Student: One target lysine stands out at this site, held between aspartates of the antibody's light chain. The target is threonylcarbamoyl-AMP synthase from Thiomicrospira, possibly just one domain of it.

Target sequence: MLPNLFAYPTEAVYGLGCDPLDESAVLAILKLKQRPVEKGLILVAADMTALAKFADVFNPQWSDRLLQAWSDTQRAVTWVVPKTQVCPVWISGQHNSVAVRVSHHPLVKQLAQTMPDGVMVSTSANPASLEPARSAAEVKHYFGEQLYCVAGELGGLAQPSEIWDAMSLSRLR

Starting antibody Fv: VH: EVQLQQSGPELVQPGASVKISCKTSGYTFTDLLIHWVKQSHGKSLEWIGGISARSGAASYKQSFKDKATLTVDKSSSTAYMELNSLTSEDSAVYYCATNHLKYWGQGTLVTVSA VL: DILLTQSPAILSVSPGERVSFSCRASQSVRKDLHWFQQRINGSPRLLIEYASKLASGIPSRFSGSGSGTDFTLTINSVESEDIADYYCQQDFSDKPTFGSGTKLEIK

In silico complex, binder last:
Amino acid sequence: MLPNLFAYPTEAVYGLGCDPLDESAVLAILKLKQRPVEKGLILVAADMTALAKFADVFNPQWSDRLLQAWSDTQRAVTWVVPKTQVCPVWISGQHNSVAVRVSHHPLVKQLAQTMPDGVMVSTSANPASLEPARSAAEVKHYFGEQLYCVAGELGGLAQPSEIWDAMSLSRLR
Amino acid sequence: EVQLQQSGPELVQPGASVKISCKTSGYTFTDLLIHWVKQSHGKSLEWIGGISARSGAASYKQSFKDKATLTVDKSSSTAYMELNSLTSEDSAVYYCATNHLKYWGQGTLVTVSA
Amino acid sequence: DILLTQSPAILSVSPGERVSFSCRASQSVRKDLHWFQQRINGSPRLLIEYASKLASGIPSRFSGSGSGTDFTLTINSVESEDIADYYCQQDFSDKPTFGSGTKLEIK
């Protein structure tokens, strides 16, 4: 039903997504973006339990903080969290951590839940250094007609997610 | 391996325009993101902007939005930068680069003479 | 914009000496910090990517370290061919920025 990789609306901008364990789909996304694998990618899920396969989200040192941030529907917050051994290098890049996010956007939740592990790759729909796409037409302009773009609406946030390091509690973006 | 060959030096008058070319080879052109970088004499490198060879969409540093125009020609695998309304402050070496600034052209000297 | 501050502006050393170049970012760039060499009349040449990864074809006397905001490029035994300007560059943000550069001179 869904192709192996696709564009979709998120809270603020369009994203590109696929199954994080599908290496060829992930590498295709990186190629579209001209993004080095070393930089890593974000994983998104409908809930924290799904993320636990790939990230140490239930560690008592930070789990309450993650849950509190992800309960706030007025913010989109991405946390950099130590990765599990299952998290592939084509997701984590050169890091011992992975960027993860729980989304409350209905379409993003639905799409993530269709993935085998309930977790979806999330990265902004734009080539590196260019502005993120904010419409299906802009996605089509960047990547061509052949890229499947899921129908839906942005979630009304003005900016992409904040990014924080769970271990140091410092803001990265 | 990507190779980038830039057009030769330009000597131009104030108020004129110049169009610098950057011909690529050794890689699929439509998969490239071409960056442009300015280096004034005795000064550091300054990113001007970048353009997707696939879509032709471009992004610019704010200070260059009214100065530079980036384009591509897929049929010749060539990227272009046009600089308009030239002043002496535009005299510099201009580079094209790609693959996250790993591959660089040889540079194009632009001299704006009074 | 992320500001990269390089210090010192000029390093003057004897052949065979160990030299270190400093780059400080105005905010964390994690490991998205790269080092370039530019010889007189040359294009920039990538030396180190992602803070510490030696680029292909670069001699092992070059190394890099750091993460976050503080980064170091090191030449453990300077050779005459290393006379050049050295720049750091970040691409953590969507718009790349460069440091002001450090000139290496040989006494």
């Amino acid at each position: 039903m869904l192709p192996n990789l696709f564009a979709y609306p998120t809270e603020a901008v369009y994203g590109l997504g696929c199954d994080p364990l599908d290496e060829s789909a992930v590498l295709a996304i990186l190629k579209l973006k001209q993004r080095p694998v070393e930089k890593g990618l974000i994983l998104v899920a409908a809930d924290m339990t799904a993320l636990a396969k790939f990230a140490d989200v239930f560690n008592p040192q930070w789990s309450d903080r993650l849950l509190q941030a992800w309960s706030d529907t007025q913010r989109a917050v991405t946390w950099v969290v130590p990765k599990t051994q299952v998290c592939p290098v084509w997701i984590s890049g050169q890091h011992n951590s992975v960027a993860v996010r729980v989304s409350h956007h209905p379409l993003v939740k639905q799409l993530a839940q269709t993935m085998p592990d309930g977790v979806m790759v999330s990265t902004s729909a734009n080539p590196a250094s260019l502005e993120p796409a904010r419409s299906a037409a802009e996605v089509k302009h960047y990547f061509g007609e052949q890229l499947y773009c899921v129908a839906g609406e942005l979630g009304g946030l003005a900016q992409p997610s904040e990014i924080w390091d769970a271990m140091s509690l410092s803001r990265l973006r | 391996e990507v190779q980038l060959q830039q057009s030769g030096p330009e000597l131009v008058q104030p108020g004129a325009s110049v169009k610098i070319s950057c011909k690529t080879s050794g890689y699929t052109f439509t998969d490239l993101l071409i960056h442009w970088v300015k280096q004034s004499h005795g000064k550091s490198l300054e990113w001007i902007g970048g353009i997707s060879a696939r879509s032709g969409a471009a992004s610019y540093k704010q200070s260059f939005k009214d100065k530079a125009t980036l384009t591509v020609d897929k049929s010749s695998s060539t990227a272009y930068m046009e600089l308009n309304s030239l002043t002496s402050e535009d005299s510099a070496v201009y580079y094209c680069a790609t693959n996250h600034l790993k591959y660089w052209g040889q540079g194009t000297l632009v001299t704006v003479s009074a | 914009d992320i500001l990269l501050t390089q210090s010192p502006a000029i390093l003057s050393v004897s052949p065979g000496e160990r030299v270190s170049f400093s780059c400080r970012a105005s905010q964390s760039v994690r490991k998205d910090l790269h080092w370039f060499q530019q010889r007189i009349n040359g294009s920039p040449r990538l030396l180190i990517e992602y803070a510490s990864k030696l680029a292909s074809g670069i001699p092992s006397r070059f190394s890099g370290s750091g993460s976050g905001t503080d980064f170091t490029l090191t030449i453990n035994s300077v050779e005459s061919e290393d006379i050049a300007d050295y720049y750091c560059q970040q691409d953590f943000s969507d718009k790349p920025t460069f440091g002001s550069g450090t000139k290496l001179e040989i006494k």

How should I read the structures and outcomes?

Tutor: All are model predictions, so experiments might show different effects on binding. That lysine is the target's K39. Antibody residues carry HC or LC, for heavy or light chain, and are numbered sequentially along each chain; unprefixed residues are the target's. Each variant is compared with the baseline, the best design so far.

Student: What does HC S59K, in CDR-H2, do?

Tutor: Predicted binding is essentially unchanged. Lysine keeps the contact with L130 and trades serine's hydrogen bond to the S129 backbone for a salt bridge with E131. Gain and loss seem to cancel, and serine stays.

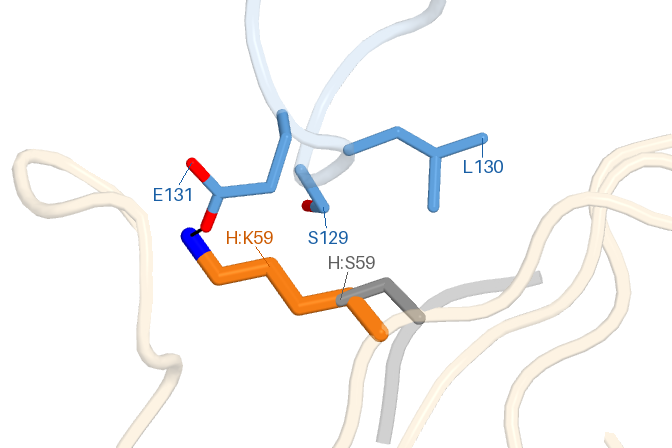
HC S59K near target S129, L130 and E131, with the old side chain gray, the new one orange and target residues blue. Here and below, any dashes link polar atoms that lie close in one sampled model; only those that persist from model to model count as bonds in the text.

Student: And HC G50Y, in the same loop?

Tutor: Computed binding goes down sharply. Glycine only grazes L130, and with tyrosine the complex cannot be placed reliably. The ring may be too large for the space.

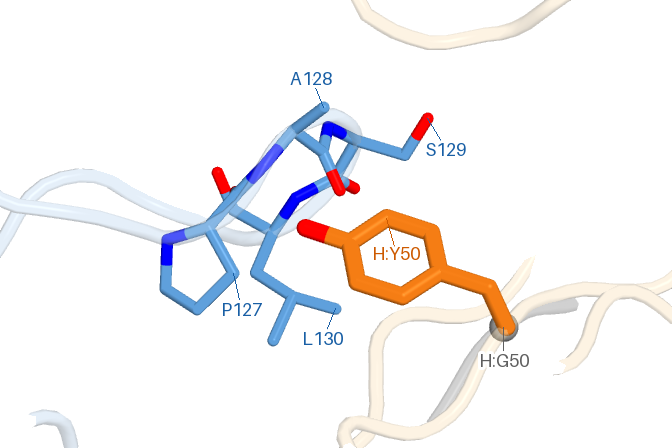
HC G50Y laid onto the earlier design's pose, beside target P127 through L130.

Student: What about nearby HC S52R?

Tutor: This variant is expected to be a much weaker binder. Serine lightly brushes P127 and L130, while arginine leaves the binding geometry uncertain. A long, charged side chain probably fits poorly beside those nonpolar residues.

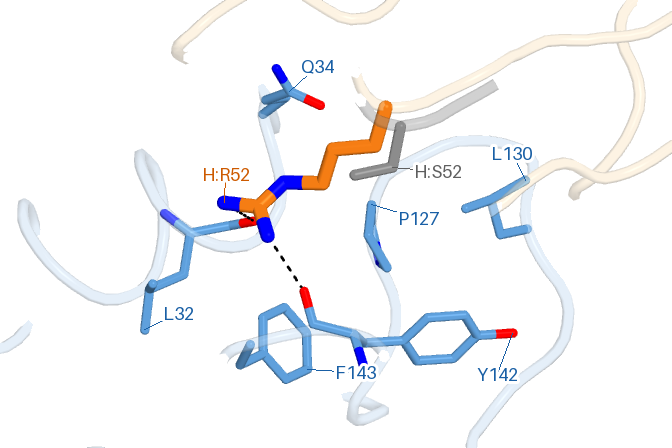
HC S52R with target residues including Q34, P127, L130 and Y142.

Student: And HC S52G?

Tutor: The predicted effect is about neutral. Glycine retains only a faint contact with L130, suggesting that serine contributes little beyond being small. The baseline stands.

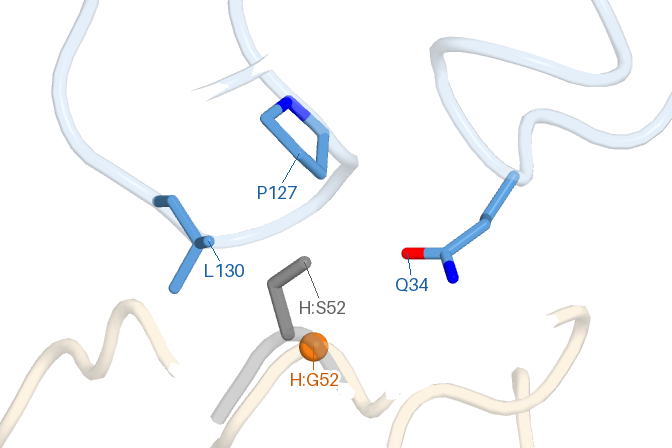
HC S52G beside target Q34, P127 and L130.

Student: How does LC R30Y, in CDR-L1, fare?

Tutor: The modelled interaction gets far weaker. Arginine lies against V80, H95 and L172 and hydrogen-bonds to H95 and S97. Tyrosine keeps those bonds but loses V80 and L172, although LC Y50 picks up K39. Hydrogen bonding alone apparently falls short here.

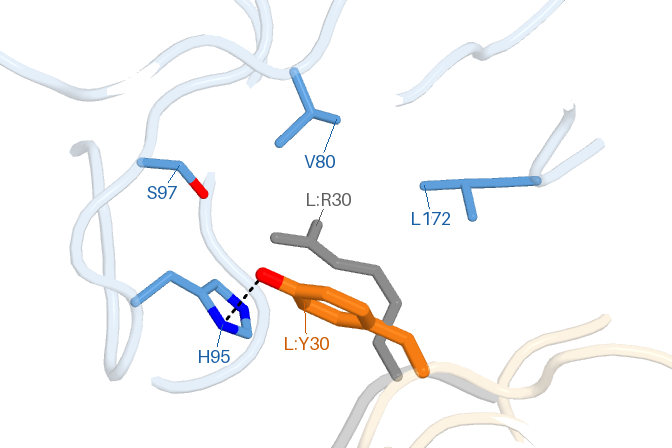
LC R30Y among target V80, H95, S97 and L172.

Student: What happens with HC S55A in CDR-H2 and LC K53R in CDR-L2 together?

Tutor: Predicted binding is improved, and both enter the baseline. Alanine rests against Y142, as serine does. Arginine preserves the salt bridge with E38 and adds close packing there, plausibly through its broad guanidinium group. HC S59 also gains a hydrogen bond to the E131 backbone. Neither substitution can be credited alone.

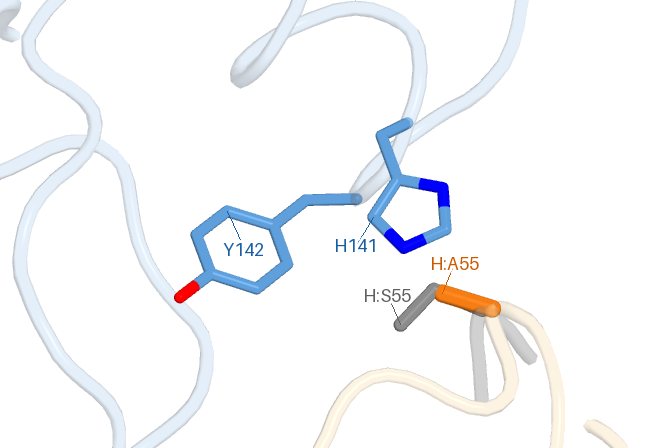
HC S55A next to target H141 and Y142.

Student: Then HC D31T in CDR-H1, with LC Y50M in CDR-L2?

Tutor: The predicted effect is strongly negative. Threonine keeps the backbone hydrogen bond to Q34 but gives up the salt bridge with target K31. Tyrosine spans P36, E38 and Q94; methionine loses P36, lying along E38 and K39 with a backbone hydrogen bond to Q94. New contacts from HC A55 to H141 and LC D32 to K39 do not compensate. Either substitution could be responsible.

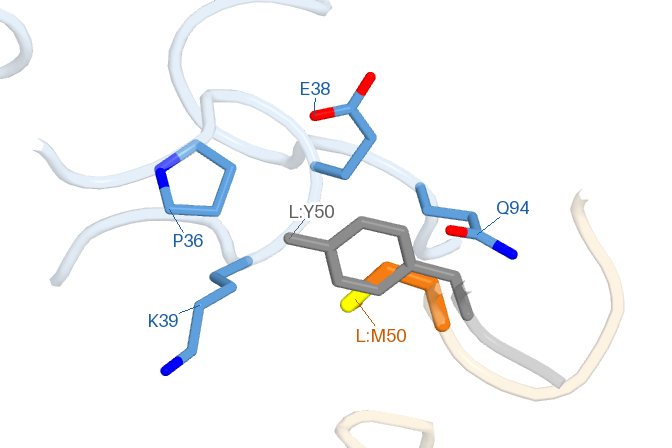
LC Y50M with target P36, E38, K39 and Q94.

Student: What does leucine do in LC R30L?

Tutor: Computed binding goes down steeply. Of arginine's partners, only L172 remains. Leucine's side chain cannot hydrogen-bond to H95 or S97 and is probably too short to cover the patch.

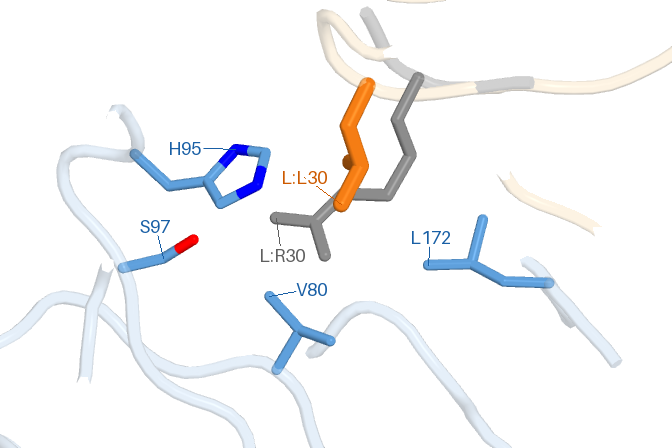
LC R30L facing target V80, H95, S97 and L172.

Student: And HC D31Y?

Tutor: It is expected to be a weaker binder. The backbone bond to Q34 survives, but the salt bridge with target K31 becomes simple packing, and HC S59 loses its bond to E131. That lysine seems to prefer an opposite charge to a ring.

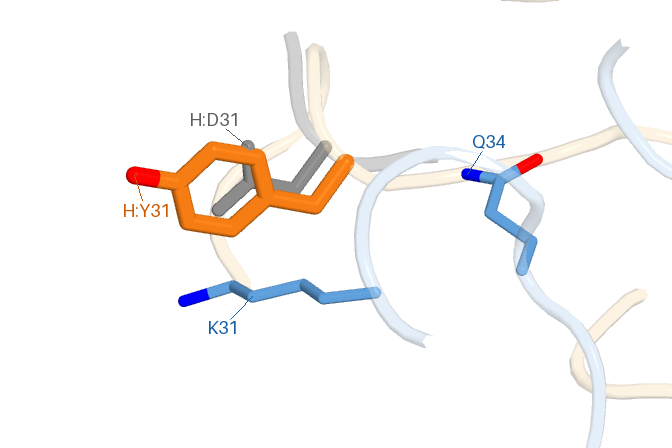
HC D31Y beside target K31 and Q34.

Student: What comes of HC L33I, also in CDR-H1?

Tutor: The modelled interaction gets stronger, so isoleucine is carried forward. Leucine meets A128 and L130 in the baseline, whereas isoleucine meets Q34, P127 and A128. HC N99 gains a hydrogen bond to Q34 as HC D31 loses its own. Branching nearer the backbone may suit this surface better.

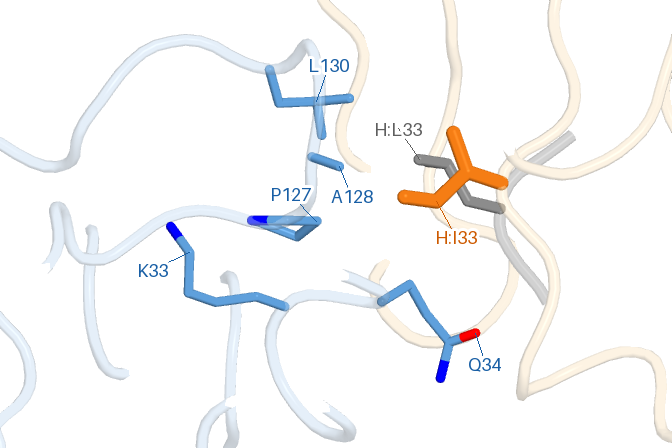
HC L33I with target residues including Q34, P127, A128 and L130.

Student: How about LC K31Y with LC D32T, both in CDR-L1?

Tutor: Predicted binding is reduced. Tyrosine exchanges lysine's contact with Q94 for packing and a hydrogen bond at H95. Threonine scarcely reaches K39, where aspartate forms a salt bridge. LC R30 also loses V80, and LC Y50 loses Q94. The missing charge is a plausible cause, but the paired substitutions leave that open.

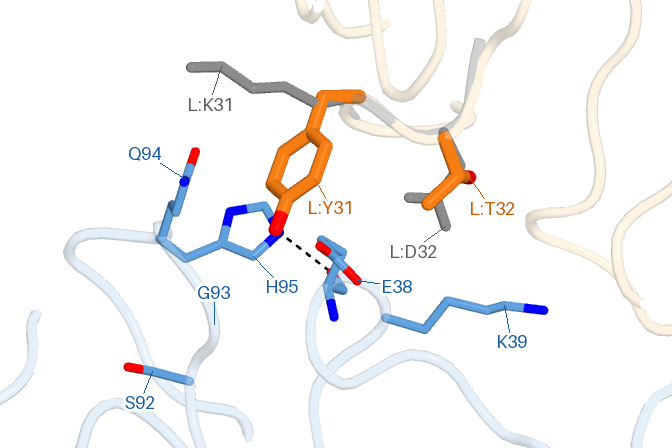
LC K31Y and LC D32T near target residues including K39, Q94 and H95.

Student: And LC Y50V?

Tutor: Computed binding goes down by a wide margin, and no dependable arrangement of the complex emerges. Valine presumably cannot replace the broad ring lying across P36, E38 and Q94.

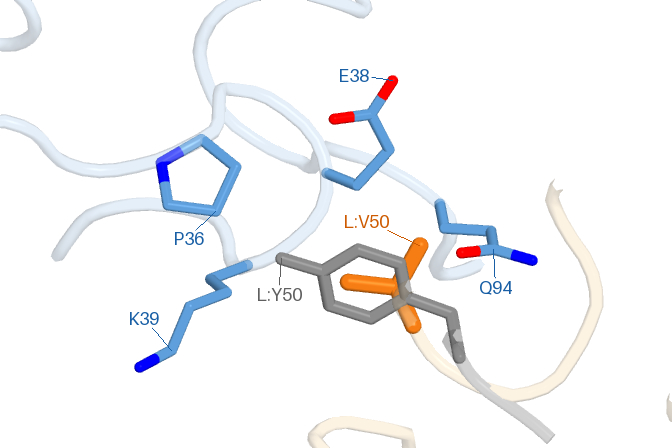
LC Y50V with target P36, E38, K39 and Q94.

Student: What about valine on the other chain, HC G50V?

Tutor: The predicted effect is positive, and valine joins the baseline. It nestles against S129 and L130, where glycine offers almost nothing. LC D94 gains a backbone hydrogen bond to S129, though HC I33 loses P127 and A128, and HC S59 its bond to E131. Valine seems to fill a gap too small for tyrosine.

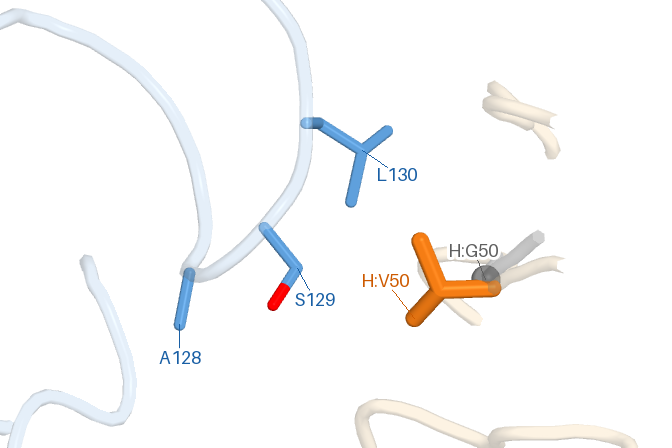
HC G50V beside target A128, S129 and L130.

Student: How does LC R30F compare?

Tutor: The modelled interaction gets weaker. Phenylalanine retains V80 and L172 but loses H95 and S97, and LC F92 comes away from L172. Alongside tyrosine and leucine, this suggests that the position needs both nonpolar contact and hydrogen bonds, which arginine supplies together.

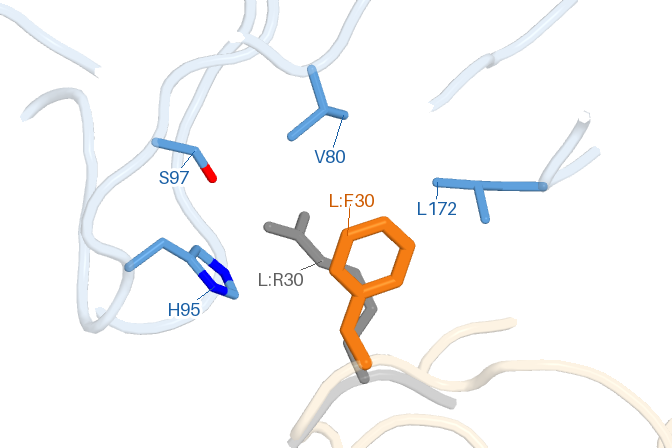
LC R30F among target V80, H95, S97 and L172.

Student: And HC A57D in CDR-H2, with LC R53L?

Tutor: Predicted binding is reduced. Aspartate stays against Y142 and adds a hydrogen bond to H141. Leucine, however, only skims E38 and Q94, forfeiting the salt bridge, and HC V50 loses L130. The lost charge pair may matter, though the substitutions cannot be separated.

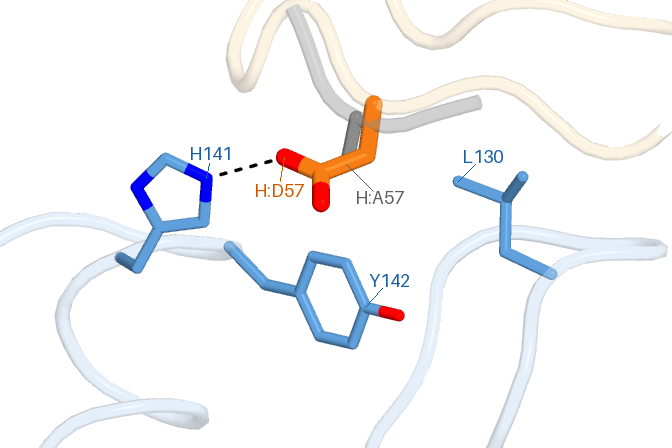
HC A57D near target L130, H141 and Y142.

Student: Which design comes out best overall?

Tutor: The one carrying HC L33I, HC G50V, HC S55A and LC K53R. It is expected to be a much stronger binder than the start, and its interface is modelled with confidence.

Final sequence: VH: EVQLQQSGPELVQPGASVKISCKTSGYTFTDLIIHWVKQSHGKSLEWIGVISARAGAASYKQSFKDKATLTVDKSSSTAYMELNSLTSEDSAVYYCATNHLKYWGQGTLVTVSA VL: DILLTQSPAILSVSPGERVSFSCRASQSVRKDLHWFQQRINGSPRLLIEYASRLASGIPSRFSGSGSGTDFTLTINSVESEDIADYYCQQDFSDKPTFGSGTKLEIK

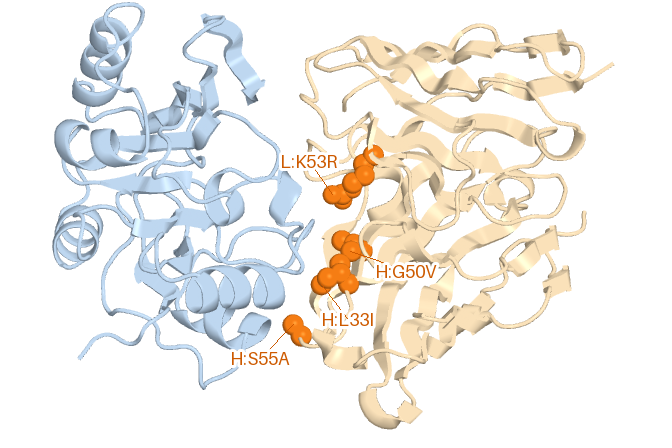
The final complex, with the target pale blue, the antibody pale orange and side chains that differ from the start as orange spheres.

Student: So what does this target want from a binder?

Tutor: The predictions favor arginine at LC 30, spanning V80, H95, S97 and L172, and tyrosine at LC 50, against E38 and Q94. The best design also pairs charges, with LC D32 and LC D91 on K39 and LC R53 on E38. LC F92 covers L172, and HC H100 hydrogen-bonds to the Q34 backbone.

Elsewhere on the heavy chain, they favor compact side chains: isoleucine at HC 33 by Q34, valine at HC 50 against S129 and L130, and a small residue at HC 52. Alanines at HC 55 and HC 57 fit beside Y142. Aspartate at HC 31 is preferred to tyrosine, although its salt bridge is not among the final contacts.

They argue against bulk at HC 50 or HC 52, shrinking LC Y50, replacing LC R30 and, less certainly, removing the charges that face E38 and K39.